Designing a minibinder for a periplasmic divalent cation tolerance protein

The target is the periplasmic divalent cation tolerance protein of Myceligenerans xiligouense.

Target sequence: MEGRADPGLVQVTSMFDDEAAALELAEGAVQARLAASAQVEGPITSVYRLEGEIHREREWRLVLKTRPALVDHLVLHVRALHTCDVPEIIVTPIVGAGIEYAAWATGGHDEPTRRTARSPGALS

Starting binder: MSEEESERVFSGERDLSDGSSEYVEYAVRKSGNRIELTRRFRTPEGEEREIPYKPEVAENEEEADEEYERRVEKIRRIVEEFAESQ

Here is the predicted structure of the unmutated complex.
């Protein structure tokens, strides 16, 4: 059973102390087609050691799904506006995804909207 | 003119293992108290794209000059790192 092929996707995450900044980057990445989708999670509590002290900070996580070929461009996008001295930017492999989702995320998000999909909530 | 305009452009290109190349260009512009950043790049599929980042508006010209120079230096560095990465 060799059904799990590489879905052609990775996840890029970064942390922000300002929800509005994370949202601006999320929207910009999607608008520029650097990412198929983006989420902003938070607030969350980050715990870390810095200069000998334990810190507990409220942060927001920017989560971006994209193709491996776009990762470096996406990292540049995040770094261009990130205000932290040492921004956390992590790339995580996606080892599997549903076939239809992966097809959309790797190439379908630039397709014309299907005629029947313009008002999916109205069908209920 | 009533406002001084400044612009610095940084471009980076690197070759990929499949024989294609990646290209990125940033323009940092100051007009009055307004600081703008625009990025142009070519996707791996060969499509040209542009990102006009949200402009920053400083409270006065001194702050705008400081922010402009800070932004120019940051962008210069990240473009250099992009072009040098392997």
């Amino acid at each position: 059973m060799e059904g799990r092929a590489d879905p052609g996707l990775v996840q890029v995450t970064s942390m922000f102390d300002d929800e509005a900044a994370a949202l601006e980057l999320a929207e910009g990445a999607v608008q520029a087609r650097l990412a198929a989708s983006a989420q902003v999670e938070g607030p969350i509590t980050s715990v870390y050691r810095l200069e000998g002290e334990i810190h507990r900070e409220r942060e927001w996580r920017l989560v971006l799904k994209t193709r491996p070929a776009l990762v470096d461009h996406l990292v540049l996008h995040v770094r261009a506006l990130h205000t932290c001295d040492v921004p956390e930017i992590i790339v995580t492999p996606i080892v599997g995804a549903g076939i239809e989702y992966a097809a959309w995320a790797t190439g379908g998000h630039d397709e014309p909207t299907r005629r029947t999909a313009r008002s999916p909530g109205a069908l209920s | 003119m009533s406002e001084e305009e400044s612009e610095r452009v940084f471009s980076g290109e690197r070759d990929l293992s499949d024989g294609s190349s990646e290209y990125v260009e940033y323009a940092v512009r100051k007009s009055g108290n307004r600081i703008e950043l625009t990025r142009r790049f070519r996707t791996p599929e060969g499509e040209e794209r542009e990102i006009p980042y949200k402009p920053e508006v400083a409270e006065n010209e001194e702050e705008a000059d400081e922010e402009y120079e800070r932004r120019v230096e940051k962008i210069r560095r990240i473009v250099e790192e992009f072009a040098e990465s392997q």

All structures and effects on binding described here are computed predictions, not measurements.

The first candidate swaps binder residue E22 for tyrosine (E22Y). This strand glutamate hydrogen-bonds to target H73 and lies near the like-charged D72. With the starting binder as our template, the predicted outcome is a large loss. The candidate cannot be placed reliably on the target, so we can only guess that the ring is too bulky here.

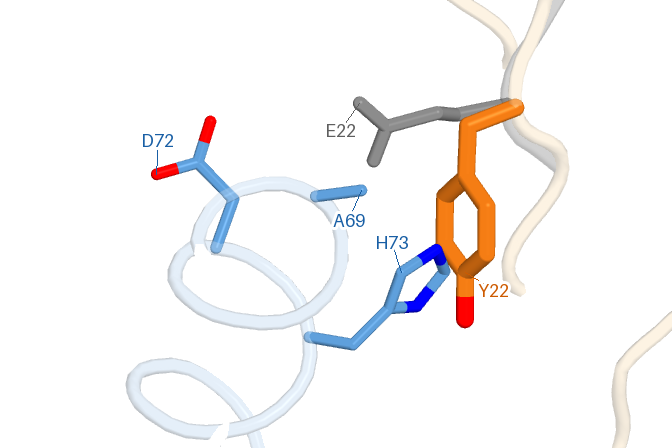
E22Y laid onto the template's pose near target A69, D72 and H73, with the old side chain gray, the new one orange and target residues blue. Each close-up shows one of several predicted models, with close polar atoms joined by dashes; only those that persist from model to model count as bonds in the text.

Next comes R14P, in the binder's first strand, where arginine rests against target D72 and forms a salt bridge with it. Introducing R14P is predicted to lower binding. Proline touches H73 instead, the pose shifts, and binder V24 and Y26 lose their contacts with target L76. Proline has neither a charge nor a backbone NH, so both the missing bridge and a disturbed strand may contribute.

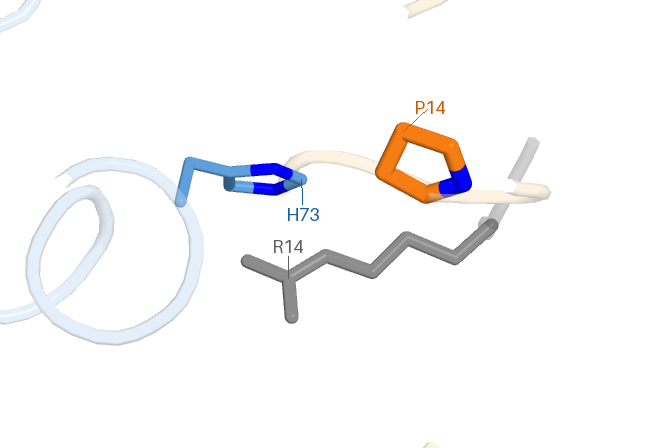
R14P beside target H73, with the old binder laid onto the new pose.

The third candidate pairs L16R with I78L. Binder L16, on a strand, has no consistent contact with the target, while I78, on a helix, lies against target L76, R79 and A80. This variant is a keeper, predicted to bind better, and becomes the template. R16 only grazes target A69, L78 retains R79 and A80, and binder K74 gains a hydrogen bond to the backbone of R79. The helix may sit more comfortably, but we cannot credit either swap alone.

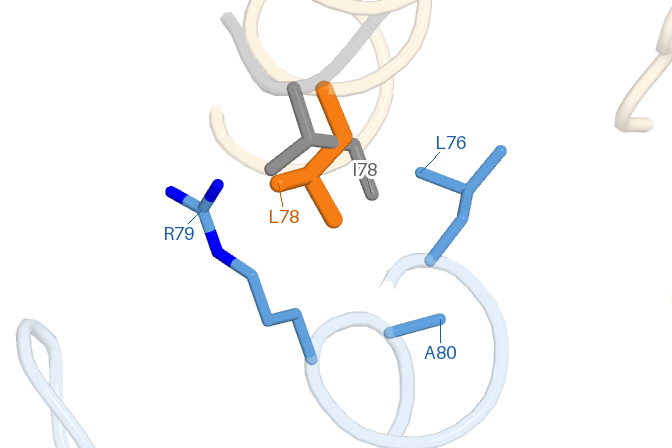
I78L with target L76, R79 and A80.

Now consider R49W. Binder R49, in the fourth strand, leans on target R33 despite their shared positive charge. Against the template, the predicted binding outcome is a loss. Tryptophan still lies against R33 and removes the repulsion, so the contacts offer no clear explanation.

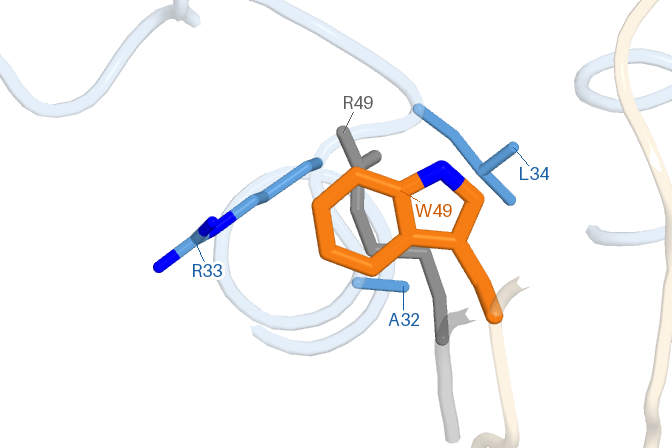
R49W with target A32, R33 and L34.

R49Y puts tyrosine in place of that same arginine beside target R33. Introducing it is expected to weaken binding. The ring only brushes target A32 and R33. Taking both aromatic swaps together, a long, flexible side chain may suit this spot better than a rigid ring, even with the like charges.

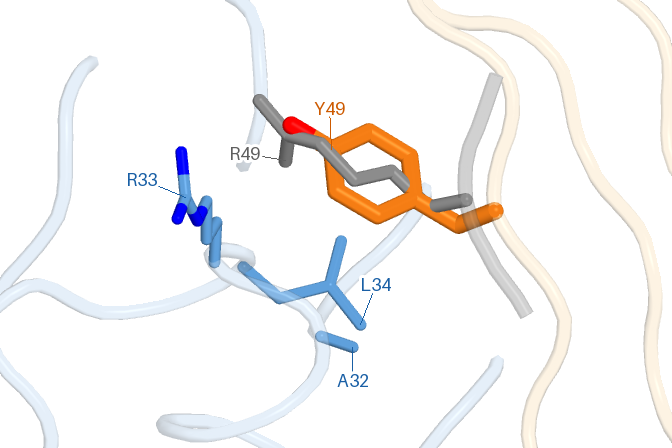
R49Y with target A32, R33 and L34.

F82E changes a binder helix residue whose ring rests on target H73 and L76. The variant is one to drop, with weaker predicted binding. Glutamate still reaches L76 but not H73, and binder Y26 and I75 both lose contact with target A80. A carboxylate is probably a poor cover for a leucine, since burying it costs favorable interactions with water.

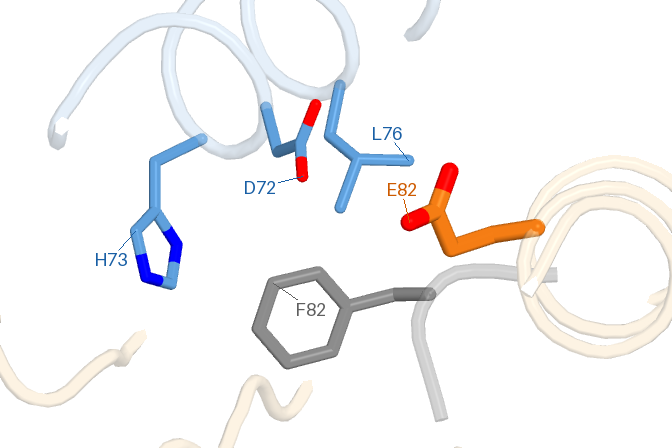
F82E with target D72, H73 and L76.

R39M lies in the binder's third strand, where arginine rests against target H73 and hydrogen-bonds to both its side chain and its backbone. Here the computed outcome is a gain, and the candidate becomes the template. Methionine gives up those bonds but nestles against H73 and H77. Nearby, binder Y23 gains a backbone hydrogen bond to H73 as E22 loses its own bond to that residue. Nonpolar contact with the two histidines appears to be worth more than arginine's polar bonds.

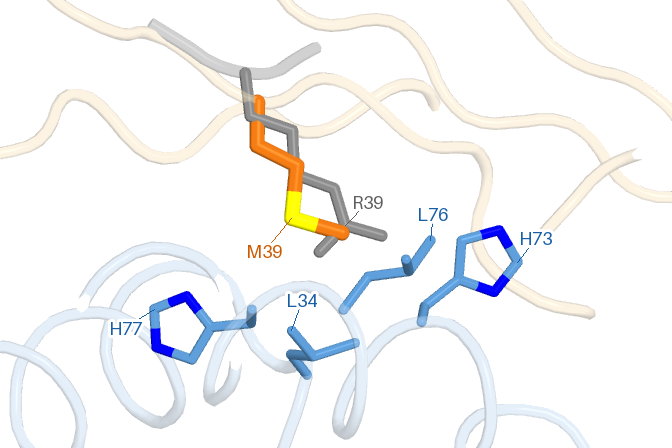
R39M with target L34, H73, L76 and H77.

The next candidate combines two binder loop swaps, E45I and K54Y. E45 forms a salt bridge with target R67, and K54 hydrogen-bonds through its backbone to target E24. Introducing the pair is predicted to lower binding sharply. I45 lies against target R67 and L70, while Y54 touches G28, H77 and L81 and hydrogen-bonds to the backbone of G28. These new contacts evidently do not make up for what is lost, which includes the salt bridge, though the blame cannot be divided between the swaps.

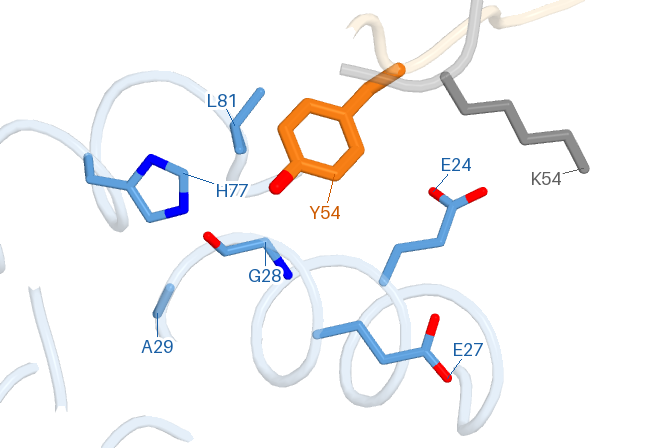
K54Y with target E24, E27, G28, A29, H77 and L81.

M39Q replaces the binder methionine that sits against target H73 and H77. We drop this variant, as it is predicted to bind far worse. Glutamine only skims H73, L76 and H77, and binder P44 loses target R67 and L70. Glutamine is close to methionine in size but polar, which supports the inference that this site prefers a nonpolar side chain.

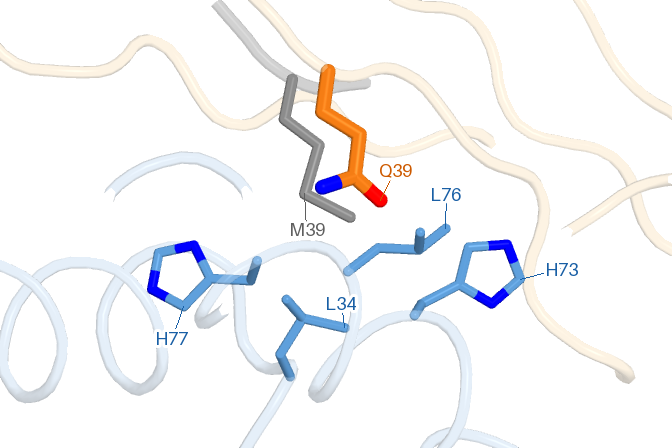
M39Q with target L34, H73, L76 and H77.

E81L alters a binder helix glutamate that forms a salt bridge with target R79. Compared with the template, the predicted outcome is a wash, and the swap is not carried forward. Leucine hardly reaches R79. The bridge apparently adds little, as is common for charge pairs exposed to water.

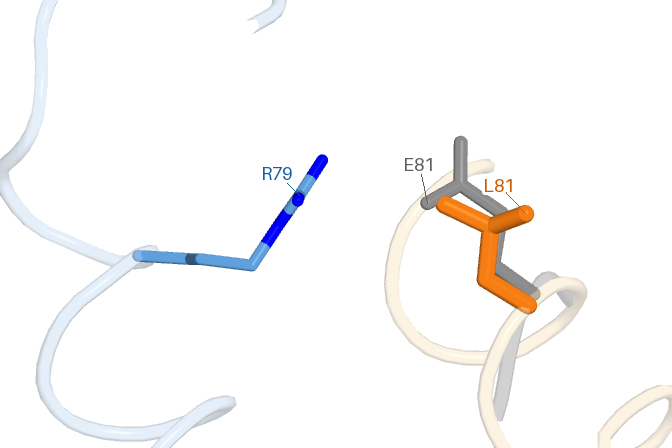
E81L with target R79.

In F41M, the old ring projects from the binder's third strand onto target A32, L34 and H73. Introducing methionine is expected to reduce binding greatly. It keeps L34 and H73 but loses A32, and contacts shift around binder P44, I51 and Y53. A broad, rigid ring probably fills this patch in a way that a slender chain cannot.

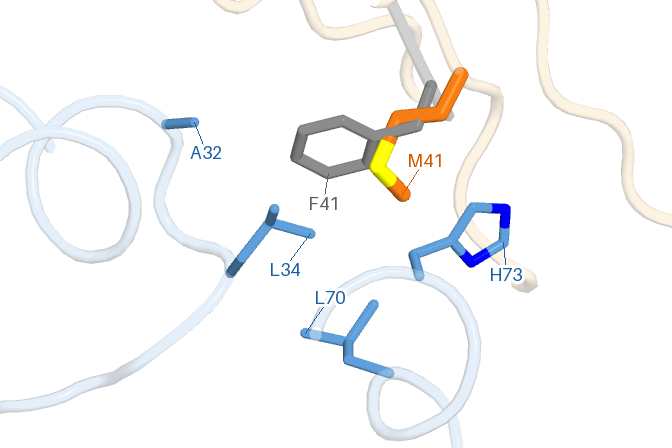
F41M with target A32, L34, L70 and H73.

E45T changes the binder's salt-bridge partner for target R67, this time with no accompanying swap. The variant is predicted to bind worse and is dropped. Threonine makes no lasting contact with the target, and neighboring P44 also loses R67. This bridge seems to matter, a reading consistent with the earlier candidate containing E45I.

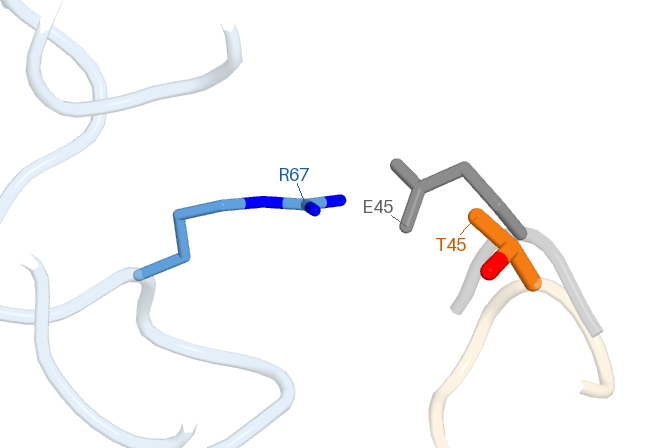
E45T with target R67.

P44V sits in the same binder loop, where proline lies against target R67 and L70. Its modelled binding outcome, relative to the template, is a loss. Valine touches A69 in place of those two residues. Proline restricts the backbone and may hold the loop in a shape that fits the target.

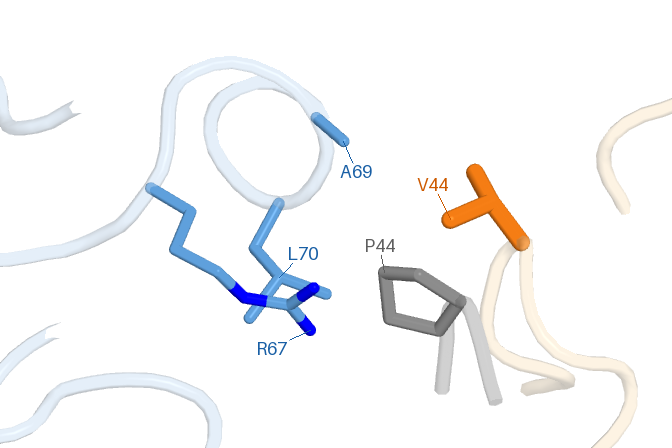
P44V with target R67, A69 and L70.

Y26F removes a hydroxyl from the binder's second strand, where tyrosine hydrogen-bonds to the backbone of target L76. Introducing it is predicted to raise binding, so this candidate becomes the template. Phenylalanine settles against L76 and A80. Close contact with these nonpolar side chains likely outweighs a hydrogen bond whose hydroxyl must first shed water.

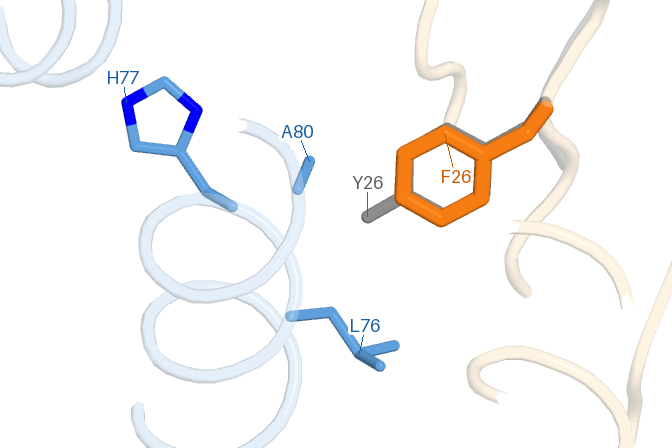
Y26F with target L76, H77 and A80.

K30Q changes a lysine farther along that binder strand, with no regular contact with the target. The variant shows no real gain or loss in predicted binding, and the template stands. Glutamine also stays clear of the target, which probably explains the indifference.

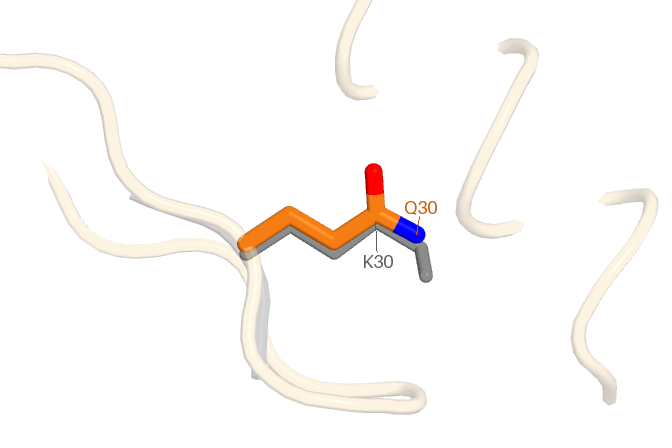
K30Q, with no target residue close enough to be drawn.

E36G removes a side chain from the binder's third strand that likewise has no stable contact with the target. The predicted outcome is a wash, and we keep the template. Glycine makes no contact either. Elsewhere, binder R16 and K74 gain hydrogen bonds to the backbones of target A69 and A80, with no evident benefit.

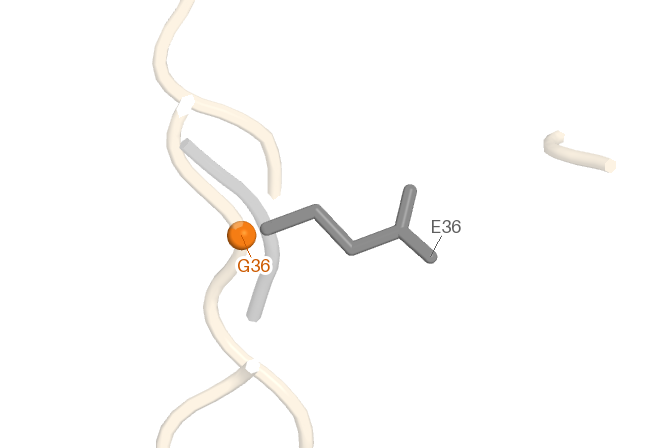
E36G, with no target residue close enough to be drawn.

The best design overall is the Y26F candidate, which also carries L16R, I78L and R39M. It is predicted to bind far better than the starting binder, and its interface is modelled with confidence.

Final binder: MSEEESERVFSGERDRSDGSSEYVEFAVRKSGNRIELTMRFRTPEGEEREIPYKPEVAENEEEADEEYERRVEKIRRLVEEFAESQ

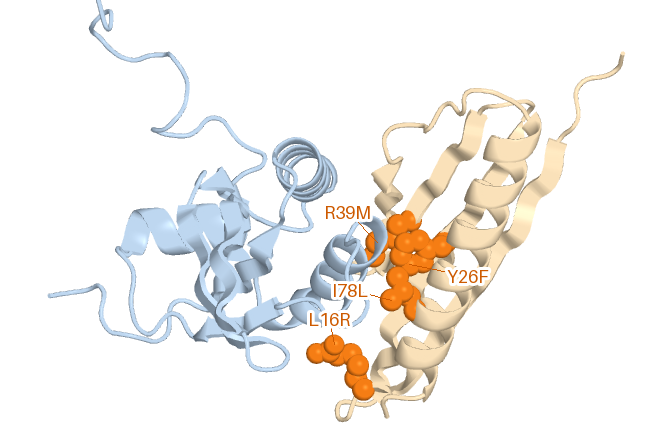
The whole final complex, with the target pale blue, the binder pale orange and side chains that differ from the start as orange spheres.

What, then, does this target want? The predictions favor nonpolar side chains over its patch of L34, H73, L76, H77 and A80. On the binder, that means methionine at 39 against the two histidines, and phenylalanine at 41 against A32, L34 and H73, at 26 against L76 and A80, and at 82 against L76. Binder R16 and L78 are favored as a pair. Binder V24, I51 and Y53 also contact the target, but their preferences are untested.

Around that core, the predictions favor keeping binder R14 opposite target D72, and binder E45 opposite target R67 with P44 beside it. The salt bridge from binder E81 appears dispensable, and positions 30 and 36 tolerate the swaps tried. They disfavor polar or charged replacements at binder positions 39 and 82, methionine at 41, proline at 14, and aromatic rings in place of E22 or R49, even though both of those residues sit near a like charge on the target.